# Designing an antibody against an ANTAR domain-containing protein

The target is an ANTAR domain-containing protein from Nocardioidaceae, possibly just one domain of it: MERDEEQDEHRAQLDRLRFVQAVAEHATQVVALITRARSVDEAVVTVARLLDVDEVTVMSGLAQFNLLALTRPATERRAALLAEPS

The starting antibody Fv, numbered sequentially along each chain: VH: EVQLVESGGGLVQPGGSLRLSCAASGFTLGSYNMNWVRQAPGKGLEWVANILRDTGNTYYVDSVRGRFTISRDNAKNSLYLQMNSLRAEDTAVYYCARNRPYPFSGSSPGAAYWGQGTLVTVSS VL: DIQMTQSPSTLSASVGDRVTITCRASQSVYDVLAWYQQKPRKAPKLLIYKATSLQSGVPSRFSGSGSGTEFTLTISSLQPDDFATYYCQQLLYGPLTFGGGTKVEIK

The two are predicted to dock like this:
């Protein structure tokens, strides 16, 4: 049904925002793990453990990650959006 | 209530095989990262293996890689550890353990729920 | 592999004492560390996750601190129920190694 697809898309958008927020809260550690990783798999596994997220979430979230989303105003805006009732 | 019950331990000769089972109740096993952790008599804890909820990817300590296989059967809500080519150094109590829940992404590091353990003795 | 070194290996204390247990990692694990309590013939019980966060149902006399390579578990006023063995576990790099344990005994 169309309403089920709209709720799935909304949930996926919230999950993407939550991932970006998790990265912002650990930004220097995430970058350090990625740059020291010996493989993509090691980077994904260790970032997942640092952020308490699934490996699939890390892989999809890092694939086209916009580093400018880590600025303080962007981080504050996401925090406000994630605090709103759905 | 969350419960984990291990079974399948026993006495086995070196080179033998055992299959450990962990029956889960009070939660959907496939929704959490699951672990096997062992403890040799009088010794400390050793992480052995885990299986991830999202991918089903498995990870092992080097000493068991190629000999042990962690798996799950979501229909039976059960976790397994197939142990082949057993050695005396594998003698331990084996615990099944479930990671913490994390509200937005599933399972958080840290084993919050444990079974009672099952003893495996590898001896001639 | 990351080595986790706990100290002391054995600690004698009296009820009411402040108890401090340390855990050192051979390389940084950031805050991805847990503390467990284990009593004889029982399964471990999670006390602390993410280095400093108290697990639900754990008494507030337990606290964790540290990040990177050095971590501390503190019991502010030791109770009779707290005589046990304590383990740290790093949870960042596989294999997910435990420390060697600290046995807290009655003095």
């Amino acid at each position: 049904m169309e309403r089920d697809e709209e709720q799935d898309e909304h949930r996926a958008q919230l999950d993407r925002l939550r991932f970006v927020q998790a990265v912002a809260e650990h930004a220097t550690q995430v970058v350090a793990l990625i740059t020291r990783a010996r493989s993509v798999d090691e980077a994904v596994v260790t970032v997942a453990r640092l952020l308490d997220v699934d490996e699939v979430t890390v892989m999809s979230g890092l694939a086209q990650f916009n580093l400018l989303a880590l600025t303080r105003p962007a981080t504050e805006r996401r925090a406000a959006l994630l605090a709103e009732p759905s | 209530e969350v419960q984990l019950v291990e079974s399948g331990g026993g006495l086995v000769q070196p080179g033998g095989s055992l299959r450990l089972s962990c029956a889960a109740s009070g939660f959907t096993l496939g929704s959490y990262n699951m672990n096997w952790v062992r403890q040799a008599p009088g010794k400390g804890l050793e992480w052995v293996a885990n299986i991830l909820r999202d991918t089903g990817n498995t990870y092992y300590v080097d000493s068991v890689r190629g000999r042990f296989t962690i798996s799950r059967d979501n229909a039976k809500n059960s976790l397994y550890l197939q142990m082949n080519s057993l050695r005396a150094e594998d003698t331990a109590v084996y615990y099944c353990a479930r990671n913490r829940p994390y509200p937005f992404s599933g399972s958080s590091p840290g084993a919050a729920y444990w079974g009672q353990g099952t003893l495996v003795t590898v001896s001639s | 592999d990351i080595q986790m070194t706990q100290s002391p290996s054995t600690l004698s204390a009296s009820v009411g004492d402040r108890v401090t247990i340390t855990c050192r990692a051979s390389q940084s694990v950031y805050d991805v560390l847990a503390w467990y309590q284990q009593k004889p013939r029982k399964a471990p019980k999670l006390l602390i996750y993410k280095a400093t966060s108290l697990q639900s149902g754990v008494p507030s006399r337990f606290s964790g601190s540290g990040s990177g390579t050095e971590f501390t578990l503190t019991i502010s006023s030791l109770q009779p129920d707290d005589f046990a063995t304590y383990y740290c576990q790093q949870l960042l790099y596989g294999p997910l190694t435990f420390g060697g344990g600290t046995k807290v005994e009655i003095k």

Nothing here is measured in a lab: every structure and every outcome is a computational prediction.

## CDR-H3 and the VL loops

Problem: A mutant changes VH aspartate 54 to glycine, VH glycine 110 to aspartate, VL tyrosine 30 to glycine and VL tyrosine 93 to phenylalanine. Which should bind more strongly, this or the starting design?

Solution: The starting design is predicted to bind more strongly, and the mutant cannot be placed reliably. Originally, VH Asp54 hydrogen-bonds to the target's backbone at Glu55 and Val56, VH Gly110 has no steady partner, and the two VL tyrosines cover a helical patch around target Leu33. Glycines probably sacrifice useful contacts, though no single substitution can be blamed.

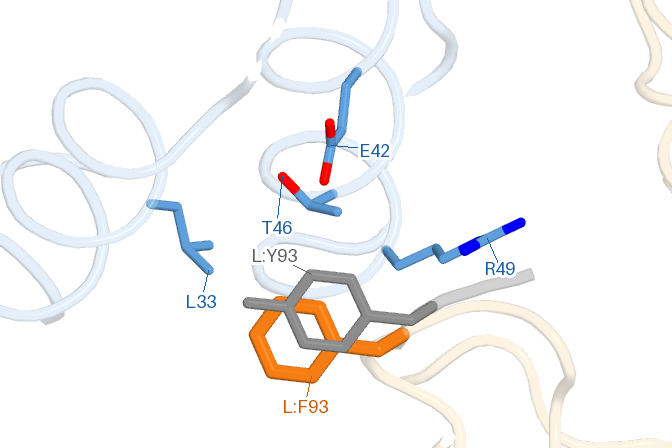
VL tyrosine 93 to phenylalanine near target Leu33, Glu42, Thr46 and Arg49, with the old side chain gray, the new one orange and the target's residues blue. In every panel, a dashed line is a polar contact in that particular model; the text follows the consensus of the predictions, so the two can differ.

Problem: How would you describe the impact of VH serine 108 to glutamine with VL lysine 50 to isoleucine?

Solution: Strongly negative, most likely, with no dependable binding mode. VH Ser108 originally hydrogen-bonds to target Asp52, and VL Lys50 to the backbone of target Leu50. Isoleucine's side chain cannot form such a bond, and glutamine may be too long to replace serine.

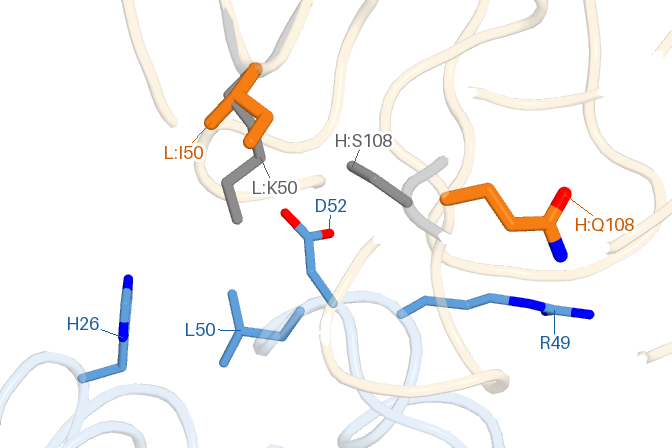
VH serine 108 to glutamine and VL lysine 50 to isoleucine, overlaid on the earlier pose near target His26, Arg49, Leu50 and Asp52.

Problem: Does VH proline 103 to tyrosine with VL tyrosine 30 to phenylalanine weaken the interaction?

Solution: No, the modelled interaction tightens, and both substitutions carry forward. VL Phe30 lies against target Gln29, Leu33 and Leu50 just as tyrosine did, suggesting that this largely greasy patch needs no hydroxyl. Neither residue at VH 103 makes steady contact here, so the contacts leave the gain unexplained.

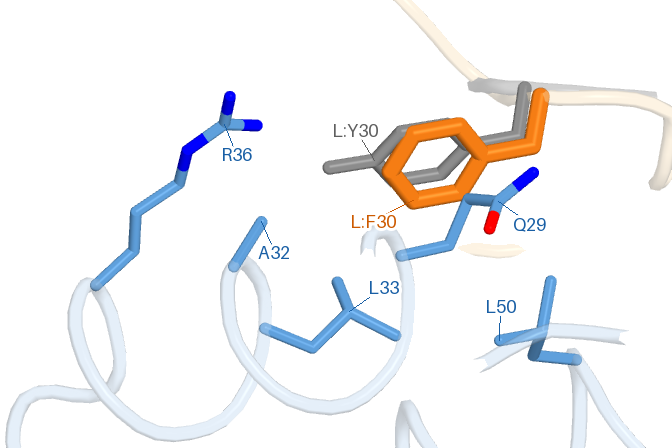
VL tyrosine 30 to phenylalanine beside target Gln29, Leu33 and Leu50.

Problem: I'm tempted to drop VH phenylalanine 104 to arginine with VL leucine 92 to proline. Would I miss a better binder?

Solution: No, drop it: predicted binding falls sharply, and no convincing pose emerges. VH Phe104 rests near target Arg18, which could repel an arginine. VL Leu92 touches target Leu33 and Thr46 and hydrogen-bonds through its backbone to Arg49. Proline could distort that arrangement.

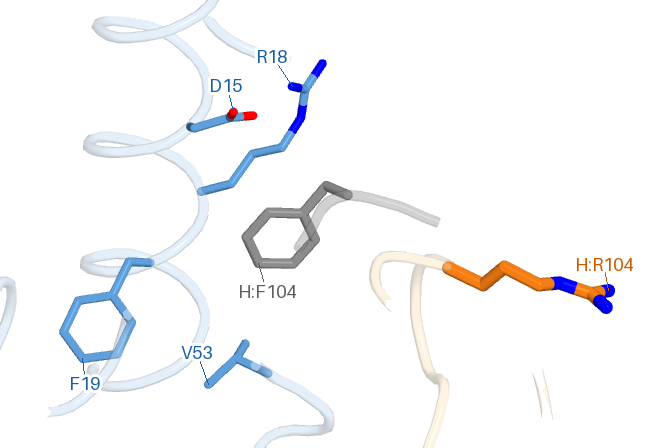
VH phenylalanine 104 to arginine, overlaid on the earlier pose near target Asp15, Arg18, Phe19 and Val53.

## Around the target's Asp52–Asp54 loop

Problem: Does VH leucine 52 to arginine with VL aspartate 31 to tyrosine reduce binding?

Solution: No, it increases predicted binding, making this the best design so far. VH Leu52 merely leans on target Glu55. Arginine adds a salt bridge to it and a hydrogen bond to the Val53 backbone, despite approaching the target's positive Arg49. VL Asp31 only grazes target Leu50, whereas tyrosine packs against His26 and Leu50 and hydrogen-bonds to His26 and the Leu50 backbone. Both substitutions plausibly help.

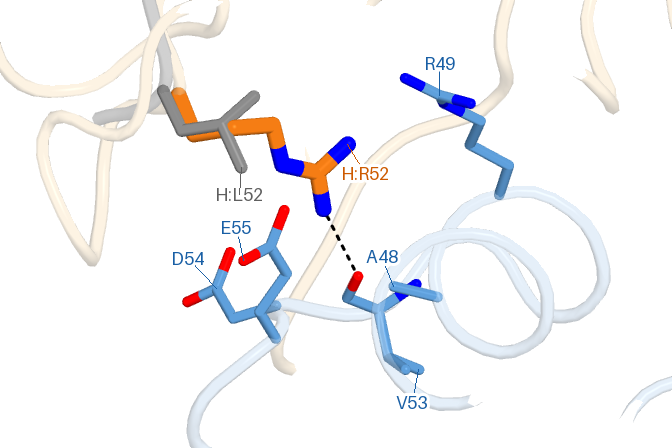
VH leucine 52 to arginine near target Arg49, Val53, Asp54 and Glu55.

Problem: Take VH threonine 55 to serine, VH phenylalanine 104 to threonine, VH glycine 106 to proline and VL leucine 91 to lysine. How does this mutant rank against the best design so far?

Solution: The mutant appears stronger in the prediction, and all four substitutions stay. Surprisingly, VH 104 gives up its packing against target Asp15, Arg18, Phe19 and Val53, and VH 106 loses its faint contacts. VH 55 and VL 91 remain marginal. However, VH Tyr102 gains packing and a hydrogen bond to the backbone at target Val53, so a reshaped CDR-H3 may seat that ring better.

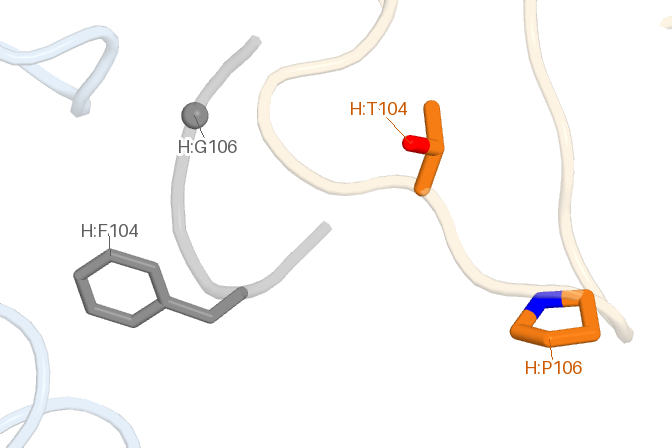
VH phenylalanine 104 to threonine and glycine 106 to proline, with the old binder overlaid on the new pose and no target residue close enough to draw.

Problem: What is the likely impact of VL phenylalanine 30 to tyrosine with VL tyrosine 31 to serine?

Solution: Predicted binding suffers badly. VL 30 keeps its partners, but little Ser31 loses the packing and hydrogen bonds at target His26 and Leu50, making it the likelier cause. Several CDR-H2 contacts also disappear.

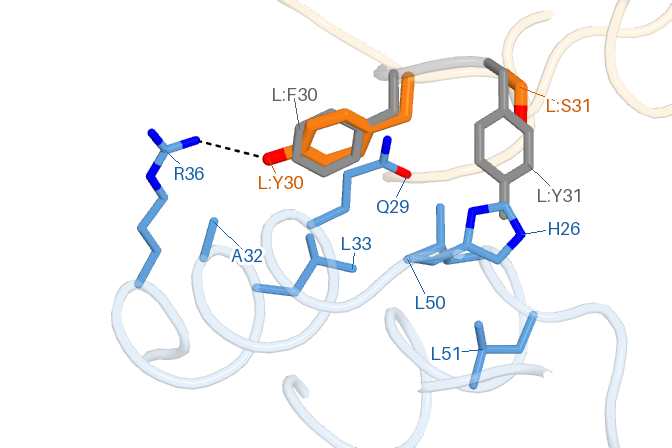
VL phenylalanine 30 to tyrosine and tyrosine 31 to serine near target His26, Gln29, Leu33 and Leu50.

Problem: Does VH arginine 52 to serine with VL glycine 94 to alanine weaken the interaction?

Solution: Yes, the computed interaction weakens. Serine hydrogen-bonds to target Glu55 but loses the salt bridge and the bond to the Val53 backbone. VL 94 just brushes target Arg49 either way, so arginine's charge and reach are probably what is missed.

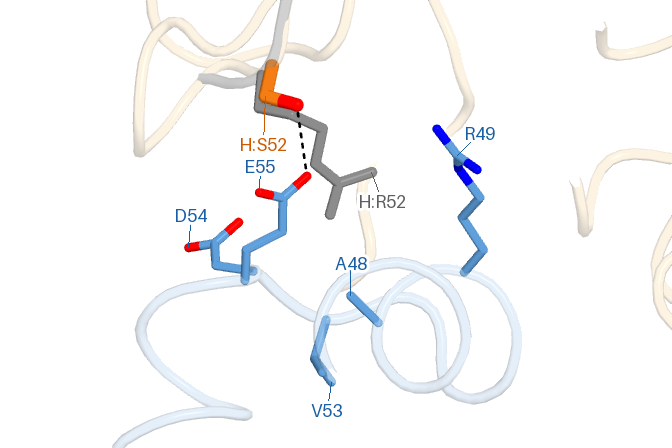
VH arginine 52 to serine near target Arg49, Val53 and Glu55.

Problem: Would skipping VH arginine 53 to threonine with VH serine 55 to glycine mean missing a better binder?

Solution: No, expected binding declines steeply. VH Arg53 forms a salt bridge with target Asp54, which short, neutral threonine scarcely reaches. VH 55 loses only a glancing contact with target Glu55, pointing to the charge pair as the greater loss.

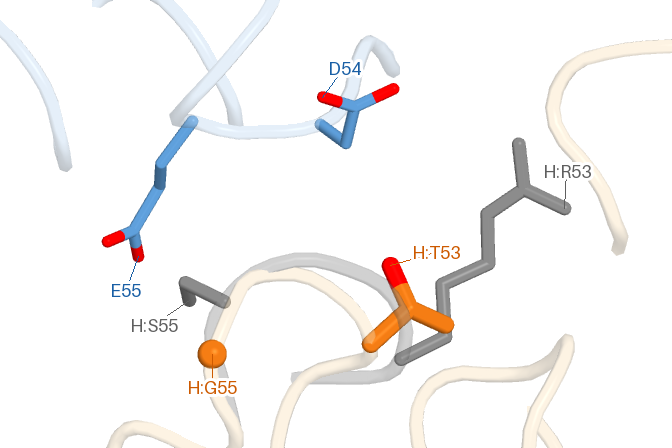
VH arginine 53 to threonine and serine 55 to glycine beside target Asp54 and Glu55.

Problem: Does VH arginine 53 to tyrosine with VH tyrosine 59 to tryptophan reduce binding?

Solution: Yes, predicted binding drops a long way. VH Tyr53 touches and hydrogen-bonds to target Asp54 but offers no salt bridge. VH Trp59 still covers target Val45, yet loses tyrosine's hydrogen bond to Glu55. Extra aromatic surface seems a poor trade at this acidic site.

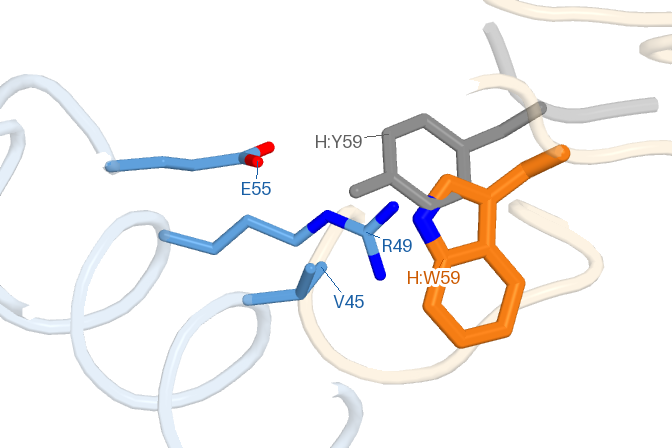
VH tyrosine 59 to tryptophan near target Val45, Arg49 and Glu55.

## The helical face and the CDR-H3 tyrosines

Problem: Which should bind more strongly, the best design so far or a mutant with VL tyrosine 31 to phenylalanine and VL leucine 92 to isoleucine?

Solution: The prediction favors the best design so far. VL Ile92 preserves leucine's contacts and adds packing against target Arg49. VL Phe31 still lies against target His26 and Leu50 but loses both hydrogen bonds, suggesting that the hydroxyl matters here.

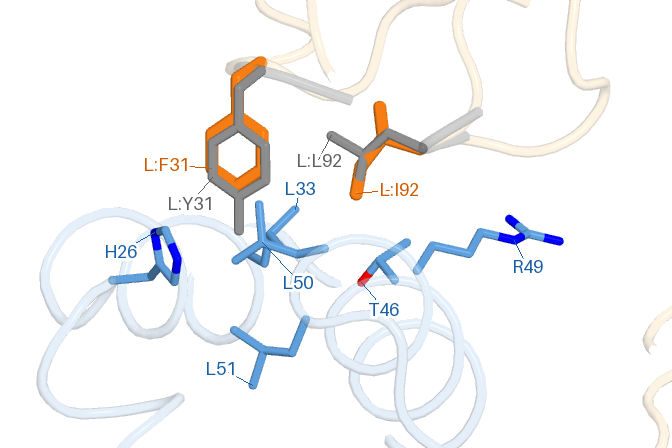
VL leucine 92 to isoleucine and tyrosine 31 to phenylalanine near target His26, Leu33, Thr46, Arg49 and Leu50.

Problem: How would you describe the impact of VH tyrosine 102 to aspartate, VH tyrosine 103 to lysine, VL tyrosine 31 to tryptophan and VL leucine 92 to phenylalanine?

Solution: Very negative, most likely. VH 102 loses its hold on target Asp52, Val53 and Asp54, and VH 103 leaves target Arg18, which its tyrosine has come to touch. Each new charge may be repelled by those former partners. VL Phe92 retains leucine's contacts, while VL Trp31 loses the hydrogen bond to target His26.

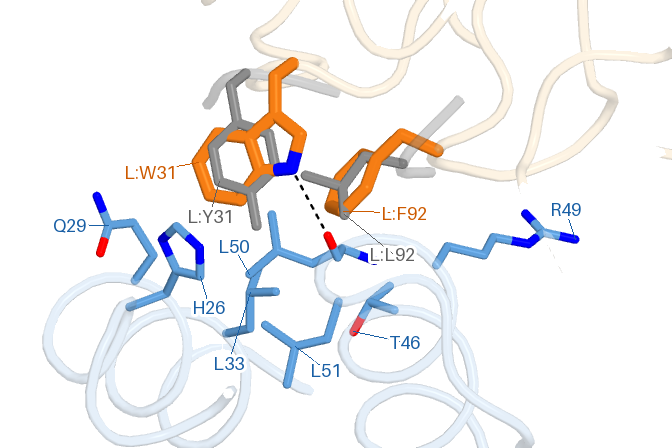
VL leucine 92 to phenylalanine and tyrosine 31 to tryptophan near target His26, Leu33, Thr46, Arg49 and Leu50.

Problem: Do VH arginine 52 to glycine, VH tyrosine 102 to leucine, VH tyrosine 103 to serine and VL tyrosine 93 to lysine together weaken the interaction?

Solution: Yes, the modelled interaction is much weaker. VH Gly52 loses all of arginine's contacts, VH Leu102 keeps the packing without the hydrogen bonds, and VH Ser103 leaves target Arg18. VL Lys93 trades packing on target Leu33 and Thr46 for a salt bridge to Glu42, uncomfortably near Arg38. That new pairing apparently cannot cover the losses.

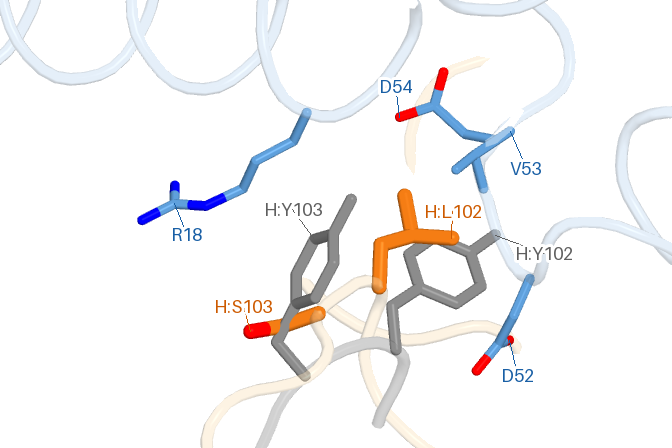
VH tyrosine 102 to leucine and tyrosine 103 to serine near target Arg18, Asp52, Val53 and Asp54.

## CDR-H2 and its VL neighbors

Problem: I'm tempted to drop VH arginine 52 to leucine with VL phenylalanine 30 to tyrosine. Would I lose a better binder?

Solution: No, restoring these starting residues lowers predicted binding. VL 30 keeps the same partners, but VH Leu52 only skims target Val45 and Glu55. VH Asn57 and Tyr59 also lose their hydrogen bonds to target Glu55, hinting that arginine helps organize this cluster.

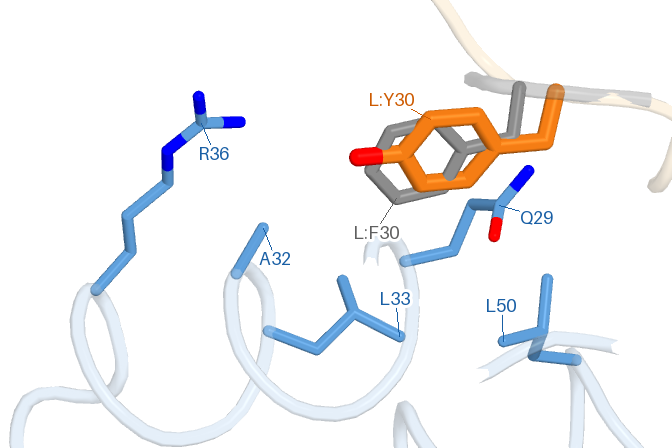
VL phenylalanine 30 to tyrosine beside target Gln29, Leu33 and Leu50.

Problem: Does VH asparagine 57 to methionine with VL lysine 91 to asparagine reduce binding?

Solution: Yes, computed binding is greatly reduced. Methionine gives up the hydrogen bond to target Glu55 and merely grazes Asp41, while VL 91 remains marginal. CDR-H3 gains contacts, but VH Arg53 loses its salt bridge, suggesting a wider disturbance of CDR-H2.

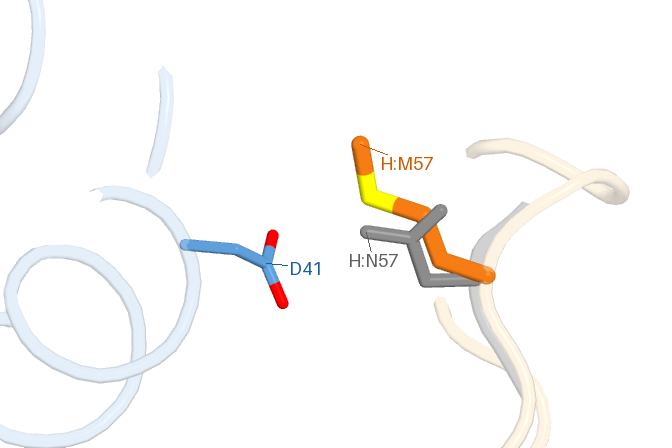
VH asparagine 57 to methionine near target Asp41, with the old binder overlaid on the new pose.

Problem: Rank VH serine 55 to histidine with VL leucine 92 to asparagine against the best design so far. Which should bind more strongly?

Solution: The best design so far, by a wide predicted margin. VH His55 gains packing against target Val56. VL Asn92 keeps the backbone bond to target Arg49 and adds one to the Thr46 backbone, but surrenders the packing on Leu33, Thr46 and Leu50. The pose shifts and VH Tyr102 loses its hydrogen bonds. A polar side chain probably suits this greasy pocket poorly.

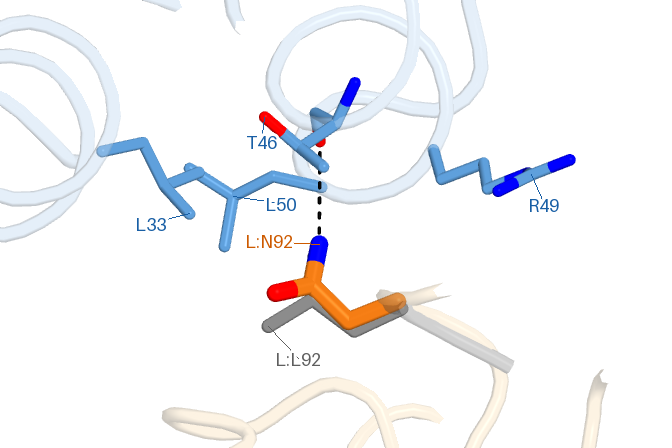
VL leucine 92 to asparagine near target Leu33, Thr46, Arg49 and Leu50.

Problem: What impact would you expect from VH arginine 53 to histidine with VL glycine 94 to glutamate?

Solution: A large loss of binding, most likely. VL Glu94 turns a faint contact with target Arg49 into a salt bridge, but shorter, mostly neutral VH His53 loses the one to target Asp54. Other CDR-H2 hydrogen bonds vanish too. Every mutant replacing VH Arg53 fares much worse, although none changes it alone.

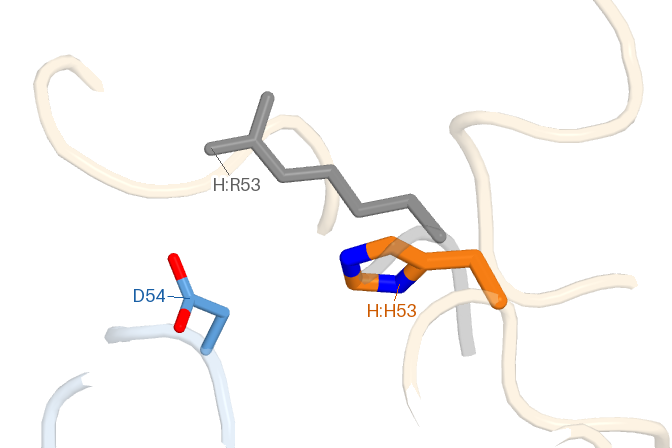
VH arginine 53 to histidine beside target Asp54.

## What the target wants

The best design overall ranks far above the start and has a confidently predicted interface. It carries VH Arg52, Ser55, Tyr103, Thr104 and Pro106, with VL Phe30, Tyr31 and Lys91: VH: EVQLVESGGGLVQPGGSLRLSCAASGFTLGSYNMNWVRQAPGKGLEWVANIRRDSGNTYYVDSVRGRFTISRDNAKNSLYLQMNSLRAEDTAVYYCARNRPYYTSPSSPGAAYWGQGTLVTVSS VL: DIQMTQSPSTLSASVGDRVTITCRASQSVFYVLAWYQQKPRKAPKLLIYKATSLQSGVPSRFSGSGSGTEFTLTISSLQPDDFATYYCQQKLYGPLTFGGGTKVEIK

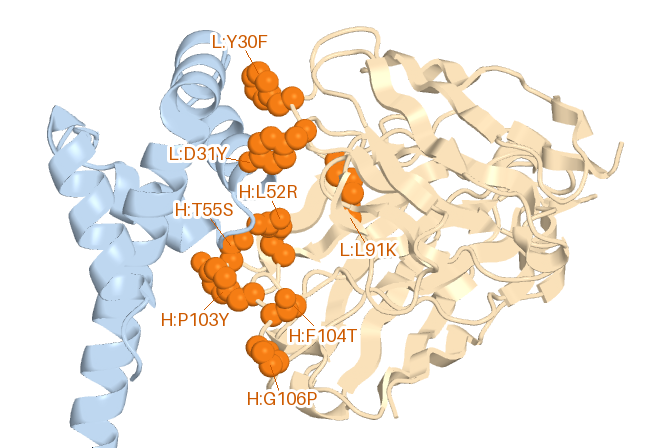
The final complex, with the target pale blue, the binder pale orange and side chains that differ from the start as orange spheres.

At the target's acidic stretch from Asp52 to Glu55, the predictions favor positive charges backed by hydrogen bonds. VH Arg52 pairs with target Glu55, VH Arg53 with target Asp54, and VL Lys50 with target Asp52. VH Asp54, Asn57, Tyr59 and Tyr102 supply the surrounding hydrogen bonds.

On the helical face around target Leu33, Thr46 and Leu50, they favor hydrophobic packing from VL Phe30, Leu92 and Tyr93. VL 31 appears to need both tyrosine's ring and its hydroxyl at target His26.

Since every mutant combines substitutions, individual preferences remain inferences. The predictions argue against replacing either CDR-H2 arginine, removing the hydrogen-bonding groups at VH 57, 59 and 102 or VL 31, and putting proline or a polar side chain at VL 92. Here, new salt bridges at VL 93 or 94 do not make up for losing established contacts.